Mutations in a nanobody directed at a Mut7-C RNAse domain-containing protein

The target is a Mut7-C RNAse domain-containing protein from a Candidatus Rokubacteria bacterium.

Target sequence: MRRRAAVPKPPTPRLAPLSERIGVLLRRAQPFAYCDACLADYFVAPLSAAQRAARLVGATDGFSRKLRRCRTCHELTDVTWRVRPVSSFLSWGSRGA

Starting nanobody, numbered sequentially rather than by an antibody scheme: QVQLVESGGGLVQAGGSLRLSCAASGSIRGMMTPGWYRQAPGKQREVVATSTEEGILNYADSVKGRFTISRDNDKNTVDLQMNNLKPEDTADYYCRAWIFDRSGPLGYYWGQGTQVTVSS

Predicted structure:
Amino acid sequence: MRRRAAVPKPPTPRLAPLSERIGVLLRRAQPFAYCDACLADYFVAPLSAAQRAARLVGATDGFSRKLRRCRTCHELTDVTWRVRPVSSFLSWGSRGA
Amino acid sequence: QVQLVESGGGLVQAGGSLRLSCAASGSIRGMMTPGWYRQAPGKQREVVATSTEEGILNYADSVKGRFTISRDNDKNTVDLQMNNLKPEDTADYYCRAWIFDRSGPLGYYWGQGTQVTVSS
């Protein structure tokens, strides 16, 4: 009886920083806002890591972070979401007119 | 309306195998971070296996080497292959996933569960 040949384990993909991955997710999920706990659950990441990363995203142009109810768990807590930059559309039209 | 539907549970002798399957019904744009959880009578629900959007697999220590999670993004399914089953694997098994609803937000959903009973 032949032993099963060992299957090489595929290499773990290199991941972008969690803040970048949160940004990608929030762009897809716009306009809805999500708390750190729900983001941690989505990415299977420690809550503290998700909180630090979400704070970085919330400080980035085109995103917001405020005390609001999370879209998923409905807890009143700090949430982060994608806000379409006004300067990419309305500000350009207002200033150029 | 989005629902997760599990199948494949049942009664099996110790050392046997089962394959659980979970499919998303309804109109969805994508199934993200699917996973399997279980709850034995009188115990808290615990994670069994998860697969991140990036393809990182996570397993409970008690099932490593015996269980394999797999997903098919085209079919919106996630499966759990359970080999070398033990009586302590007896539990209700639940599928959970984050789902982009076709016209709604990103949210997470639980299946209703499927019972696995492993006899000695």

All structures and outcomes here are computed predictions, and none has been checked by experiment.

1. The starting nanobody is the first template, the design against which a mutant is compared. G107L replaces a CDR3 glycine that only grazes target Thr72. Where this mutation is made, predicted affinity climbs. Leu107 packs against Thr72, and the binder's Glu53 gains packing with target Tyr42. The added side chain probably buries surface that glycine cannot cover. This mutant becomes the template.

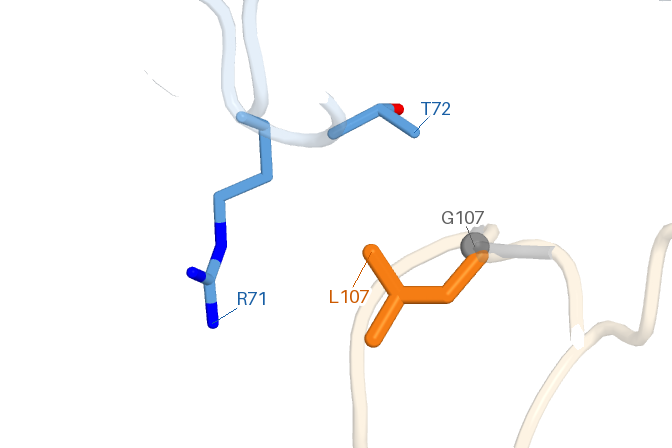
G107L beside target Arg71 and Thr72, with the old side chain gray, the new one orange and target residues blue. In every panel, a dashed line is a polar contact in that particular model; some don't hold up in repeat predictions, and the text doesn't count them.

2. T33Q alters a CDR1 threonine that hydrogen-bonds to the backbone of target Tyr42. The mutant is predicted to bind about as well as the template. Gln33 keeps the bond and also packs on Tyr42, but the binder's Thr52, Glu53 and Trp98 lose packing with target Val44, Tyr42 and Cys38, respectively. Gains and losses may cancel, and Thr33 stays.

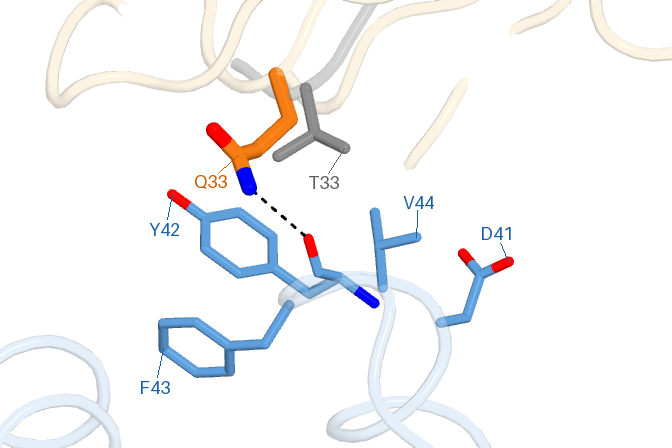
T33Q with target Asp41, Tyr42, Phe43 and Val44.

3. M32Y, F100D and Y108N are made together. In CDR1, Met32 rests on target Tyr42; in CDR3, Phe100 covers target Leu25, Arg28 and Ala29, and Tyr108 lies against target Thr72. Modelled binding worsens sharply. Tyr32 still meets Tyr42, but Asp100 finds no stable partner and Asn108 only brushes target Asp41 and Thr72. Trading two aromatic rings for short polar groups probably removes useful packing, though no single mutation can be blamed.

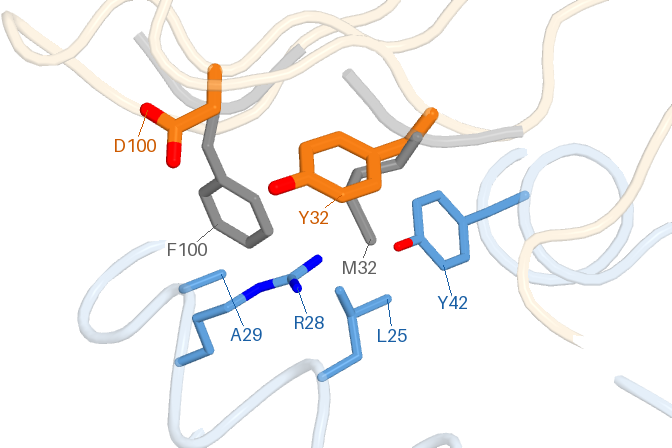
M32Y and F100D with target Leu25, Arg28, Ala29 and Tyr42.

4. R96K and L107G change two CDR3 residues: Arg96, which forms a salt bridge with target Asp41, and Leu107, which packs on target Thr72. Expected affinity is similar to the template's. Lys96 preserves the salt bridge, suggesting that either cation can serve, while Gly107 again makes only faint contact. The leucine's benefit may be modest, or lysine may offset its loss. The template is kept.

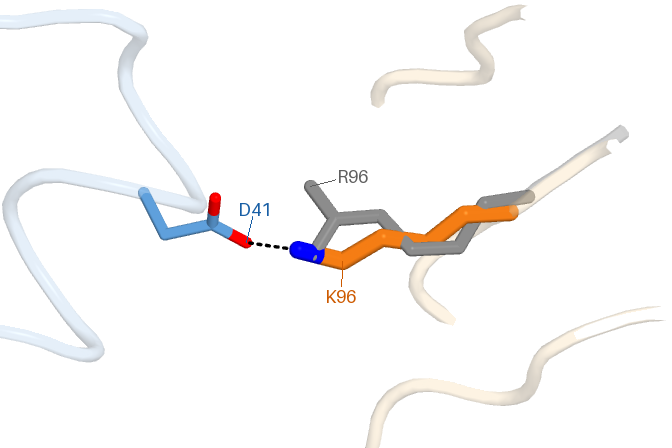
R96K with target Asp41.

5. T52K, G104N and L107S span two loops. Thr52 in CDR2 packs on target Val44, while in CDR3 Gly104 skims target Phe32 and Leu107 meets target Thr72. In this mutant, predicted recognition of the target is much poorer than in the template. Lys52 retains the packing and bonds to the Val44 backbone, but neither Asn104 nor Ser107 holds a contact. The nanobody shifts, and its Glu53 and Glu54 lose their links to target Tyr42 and Arg21, respectively. The new bond apparently cannot make up for the wider disturbance.

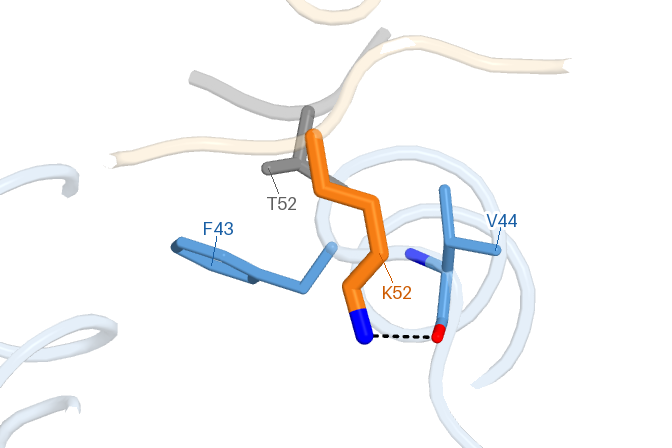
T52K with target Phe43 and Val44.

6. M32L, R96N and W98Y affect the residues around target Asp41 and Tyr42. Met32 packs on Tyr42 and Arg96 pairs with Asp41. Trp98, in CDR3, lies against both, reaches target Cys38 and Thr72, and hydrogen-bonds to Asp41. Of the two designs, the template is predicted to be the better binder by far. The mutant cannot be placed reliably on the target, so its contacts are unknown. Removing a positive charge and shrinking the neighboring ring are plausible causes.

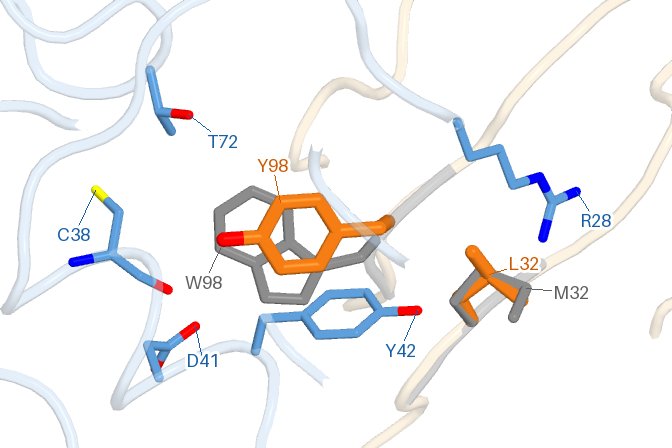
W98Y and M32L, laid onto the template's pose, with target Arg28, Cys38, Asp41, Tyr42 and Thr72.

7. T33S trims the threonine bonded to the target's Tyr42 backbone, and F100Y adds a hydroxyl to the ring covering target Leu25, Arg28 and Ala29. With these mutations, computed affinity falls steeply. Ser33 keeps its bond, and Tyr100 hydrogen-bonds to Arg28 while packing on Arg28 and Ala29 but no longer Leu25. The binder's Glu53 disengages from Tyr42, and Trp98 loses its bond to target Asp41. The hydroxyl may suit this patch poorly, but the contacts do not fully explain so large a drop.

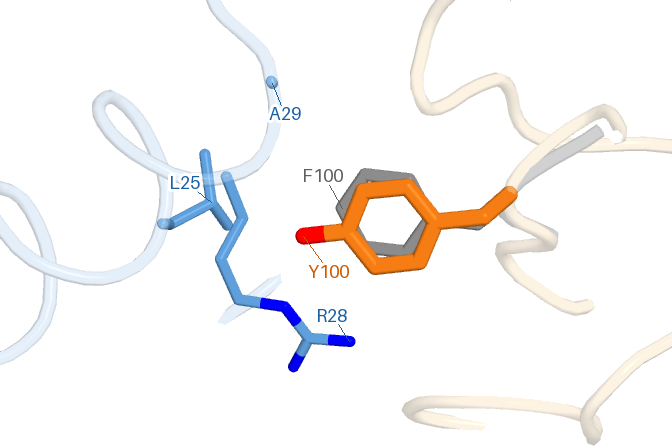
F100Y with target Leu25, Arg28 and Ala29.

8. T50S, I56N and L106N come next. In CDR2, Thr50 lightly touches target Val44 and Ile56 packs on target Leu15. In CDR3, Leu106 packs on target Leu25 and Tyr42, and its backbone hydrogen-bonds to target Tyr34. The mutant is expected to bind far more loosely than the template, and no dependable binding position emerges. Asparagine is costly to bury without hydrogen-bond partners, so placing it at two hydrophobic contacts is a likely cause.

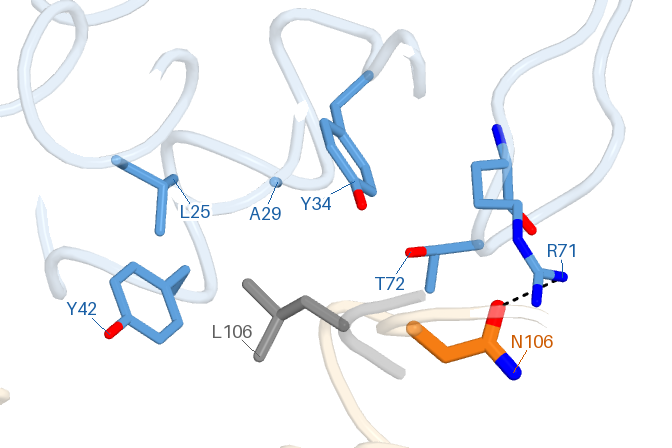
L106N with target Leu25, Ala29, Tyr34, Tyr42, Arg71 and Thr72.

9. T33M, I56L and P105I involve all three CDRs. Thr33 bonds to the backbone of target Tyr42, Ile56 meets target Leu15, and Pro105 sits against target Phe32 and Arg71. Predicted binding worsens greatly. The model settles on no convincing arrangement, leaving no contacts to interpret. Methionine lacks a hydroxyl and isoleucine may crowd the space that proline fills, but both explanations are conjecture.

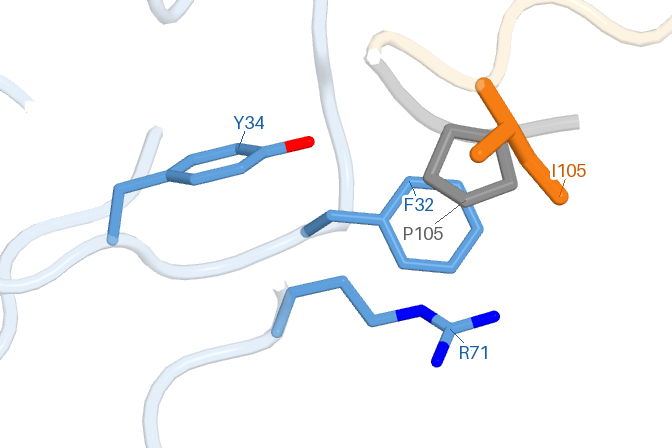
P105I, laid onto the template's pose, with target Phe32, Tyr34 and Arg71.

10. G104N is now made alone, at the CDR3 glycine that skims target Phe32. Modelled affinity is lower than the template's. Asn104 hydrogen-bonds to target Arg71, and the binder's Pro105 and Leu106 gain contacts with target Ala29 and Thr72, respectively. However, Glu53 loses its hold on target Tyr42, and Trp98 its bond to target Asp41. In this template, accommodating the asparagine seems to cost more than its bond returns, so Gly104 stays.

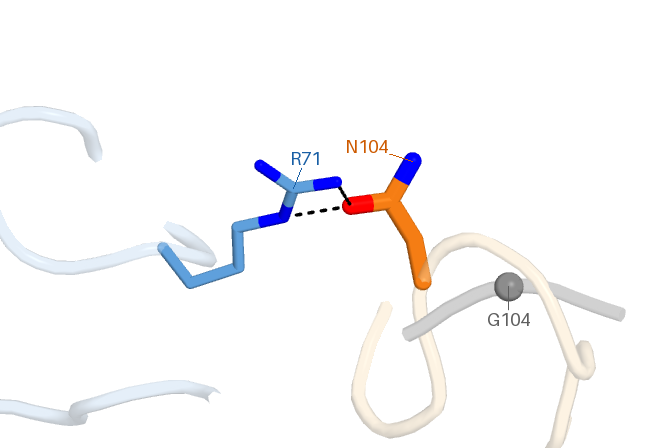
G104N with target Arg71.

11. W98F replaces the CDR3 tryptophan that spans target Cys38, Asp41, Tyr42 and Thr72 and hydrogen-bonds to Asp41. In this mutant, computed recognition is far poorer than in the template. Phe98 still packs on Asp41 and Tyr42, but it reaches neither Cys38 nor Thr72 and cannot donate the hydrogen bond. Because the mutation stands alone, the loss can be assigned to it. The site probably needs the breadth of tryptophan's double ring.

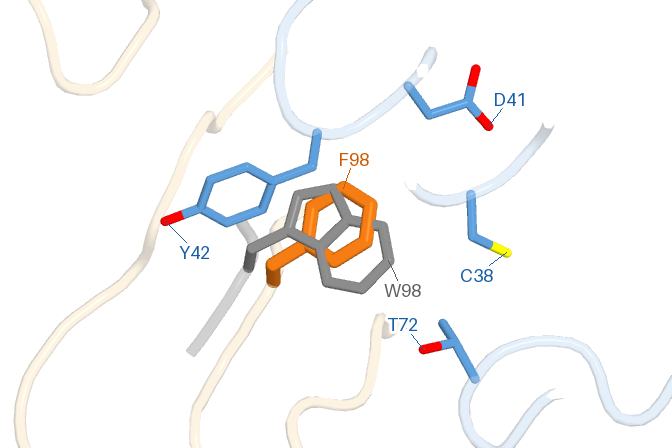
W98F with target Cys38, Asp41, Tyr42 and Thr72.

12. I56Y and F100Q replace the isoleucine on target Leu15 and the phenylalanine on target Leu25, Arg28 and Ala29. Between template and mutant, the predictions favor the template. Tyr56 maintains the Leu15 contact, whereas Gln100 gives up its packing for a hydrogen bond to the Arg28 backbone. Together with the aspartate and tyrosine mutants, this suggests that position 100 prefers a nonpolar side chain, although each came with other mutations.

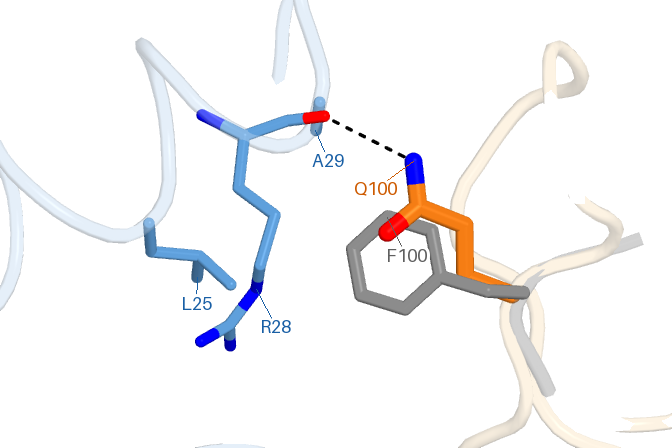
F100Q with target Leu25, Arg28 and Ala29.

13. F100I and P105A both lie in CDR3, where Phe100 covers target Leu25, Arg28 and Ala29 and Pro105 meets target Phe32 and Arg71. Where both are made, predicted affinity rises. Ile100 packs on Arg28 and Ala29, and Ala105 keeps both of proline's partners. The binder's Leu106 gains a backbone bond to target Thr72, while Trp98 loses its bond to target Asp41, which therefore appears dispensable. Smaller nonpolar residues may let the loop settle better, but their contributions cannot be separated. Both enter the template.

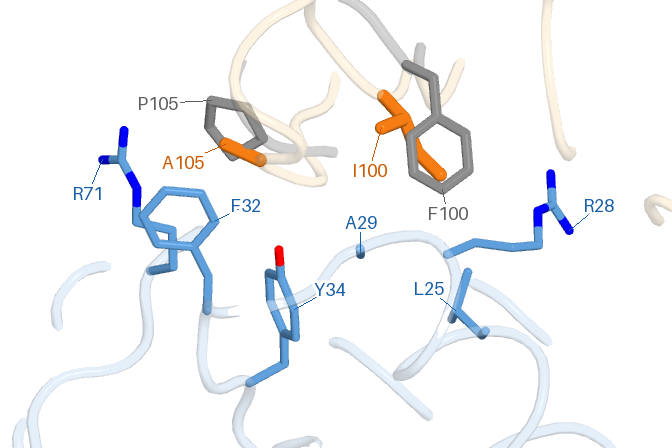
P105A and F100I with target Leu25, Arg28, Ala29, Phe32, Tyr34 and Arg71.

14. M32E, I100F and G104N are applied to the new template. Met32 packs on target Tyr42, Ile100 rests on target Arg28 and Ala29, and Gly104 lies loosely near those two and target Gln30, Phe32 and Tyr34. The mutant is predicted to bind more tightly. Glu32 forms a salt bridge with Arg28 and a hydrogen bond with Tyr42, taking over both from the binder's Glu53 while still packing on Tyr42. Phe100 keeps isoleucine's contacts. Asn104 now bonds to the backbone of Arg28 and Gln30, rather than to target Arg71 as in mutant 10, so its value probably depends on its surroundings. All three mutations are carried forward, with the credit shared.

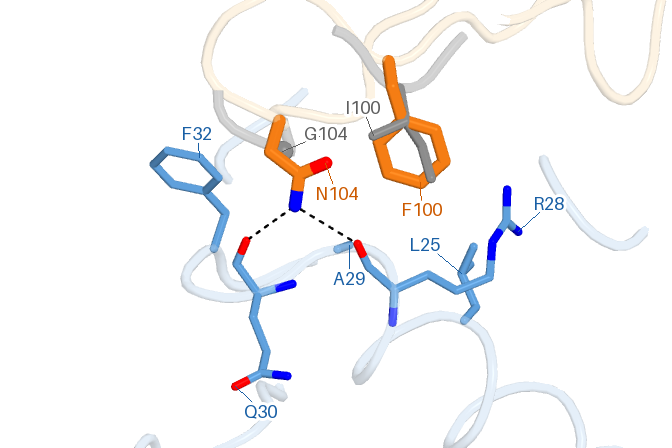
G104N and I100F with target Leu25, Arg28, Ala29, Gln30 and Phe32.

15. T50F enlarges the CDR2 threonine at the edge of target Val44, and N104V replaces the asparagine bonded to the backbone of target Arg28 and Gln30. Expected binding worsens markedly. Phe50 packs on Val44, but the binder's Thr52 loses that contact, Thr33 loses its bond to target Tyr42, and Glu54 leaves target Leu15. Val104 only brushes the target. Crowding by the ring and the loss of asparagine's bonds may both contribute.

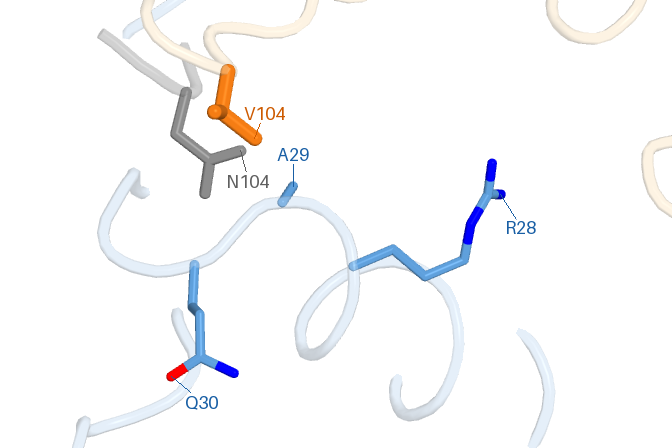
N104V with target Arg28, Ala29 and Gln30.

16. N58Y changes a CDR2 residue that packs on target Val44. L106N changes the leucine that now packs on target Leu25, Tyr34 and Tyr42, with backbone bonds to Tyr34 and target Thr72. Predicted affinity is far below the template's, and the complex has no trustworthy geometry. Mutant 8 shares both L106N and this result, which points to Leu106 as a hydrophobic anchor, though neither mutant isolates it.

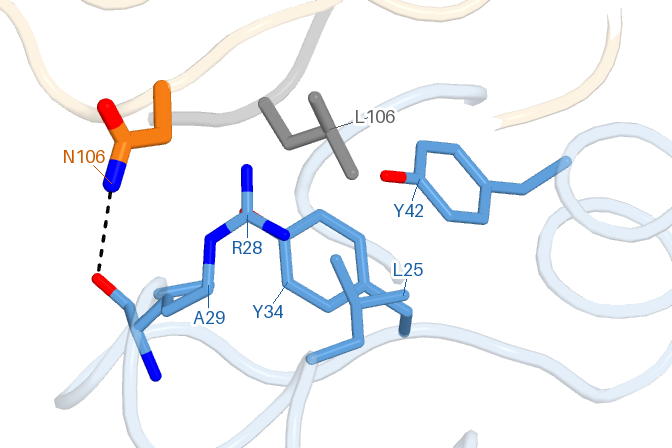
L106N with target Leu25, Arg28, Ala29, Tyr34 and Tyr42.

17. T52L and F100W enlarge the threonine on target Val44 and the phenylalanine on target Arg28 and Ala29. In this mutant, modelled recognition is much poorer than in the template. Both keep their contacts, and Trp100 also reaches target Leu25. Elsewhere, the binder's Glu32 loses its hydrogen bond to target Tyr42, and Glu53 replaces Glu54 at target Arg21. The added bulk may displace the loops enough to outweigh the extra packing.

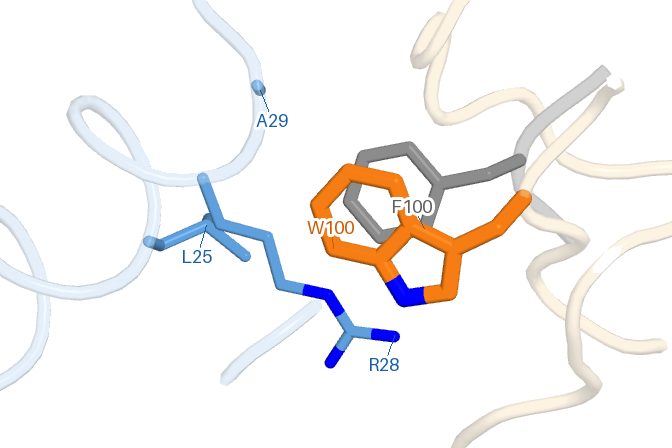
F100W with target Leu25, Arg28 and Ala29.

The best design overall is mutant 14, which differs from the start by M32E, G104N, P105A and G107L. It has a confidently modelled interface and is predicted to bind far better than the starting nanobody.

Final sequence: QVQLVESGGGLVQAGGSLRLSCAASGSIRGMETPGWYRQAPGKQREVVATSTEEGILNYADSVKGRFTISRDNDKNTVDLQMNNLKPEDTADYYCRAWIFDRSNALLYYWGQGTQVTVSS

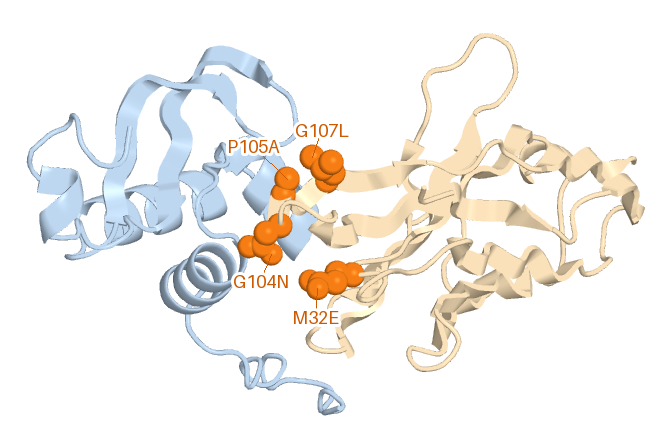
The whole final complex, with the target pale blue, the binder pale orange and side chains that differ from the start as orange spheres.

Against this target, the predictions favor a binder that surrounds target Tyr42 with hydrophobic CDR3 residues. Trp98 has the clearest support, since phenylalanine cannot replace it, and Leu106 probably anchors the patch formed by target Leu25, Tyr34 and Tyr42. Position 100 suits phenylalanine or isoleucine against target Arg28 and Ala29, and position 105 suits alanine or proline against target Phe32 and Arg71. Tyr108 covers target Thr72. Leucine at 107 helps the starting design but is not among the final design's main contacts.

Around this core, the predictions favor well-placed polar partners: arginine or lysine at 96 for target Asp41, glutamates at 32 and 54 for target Arg28 and Arg21, and a residue such as threonine at 33 that bonds to the target's Tyr42 backbone. Asparagine at 104 appears useful when it can reach the backbone of target Arg28 and Gln30. They disfavor a smaller ring at 98 and, on the less certain evidence of combined mutations, polar residues at 100 or 106, tryptophan at 100, and added bulk at 50, 52 or 58 beside target Val44.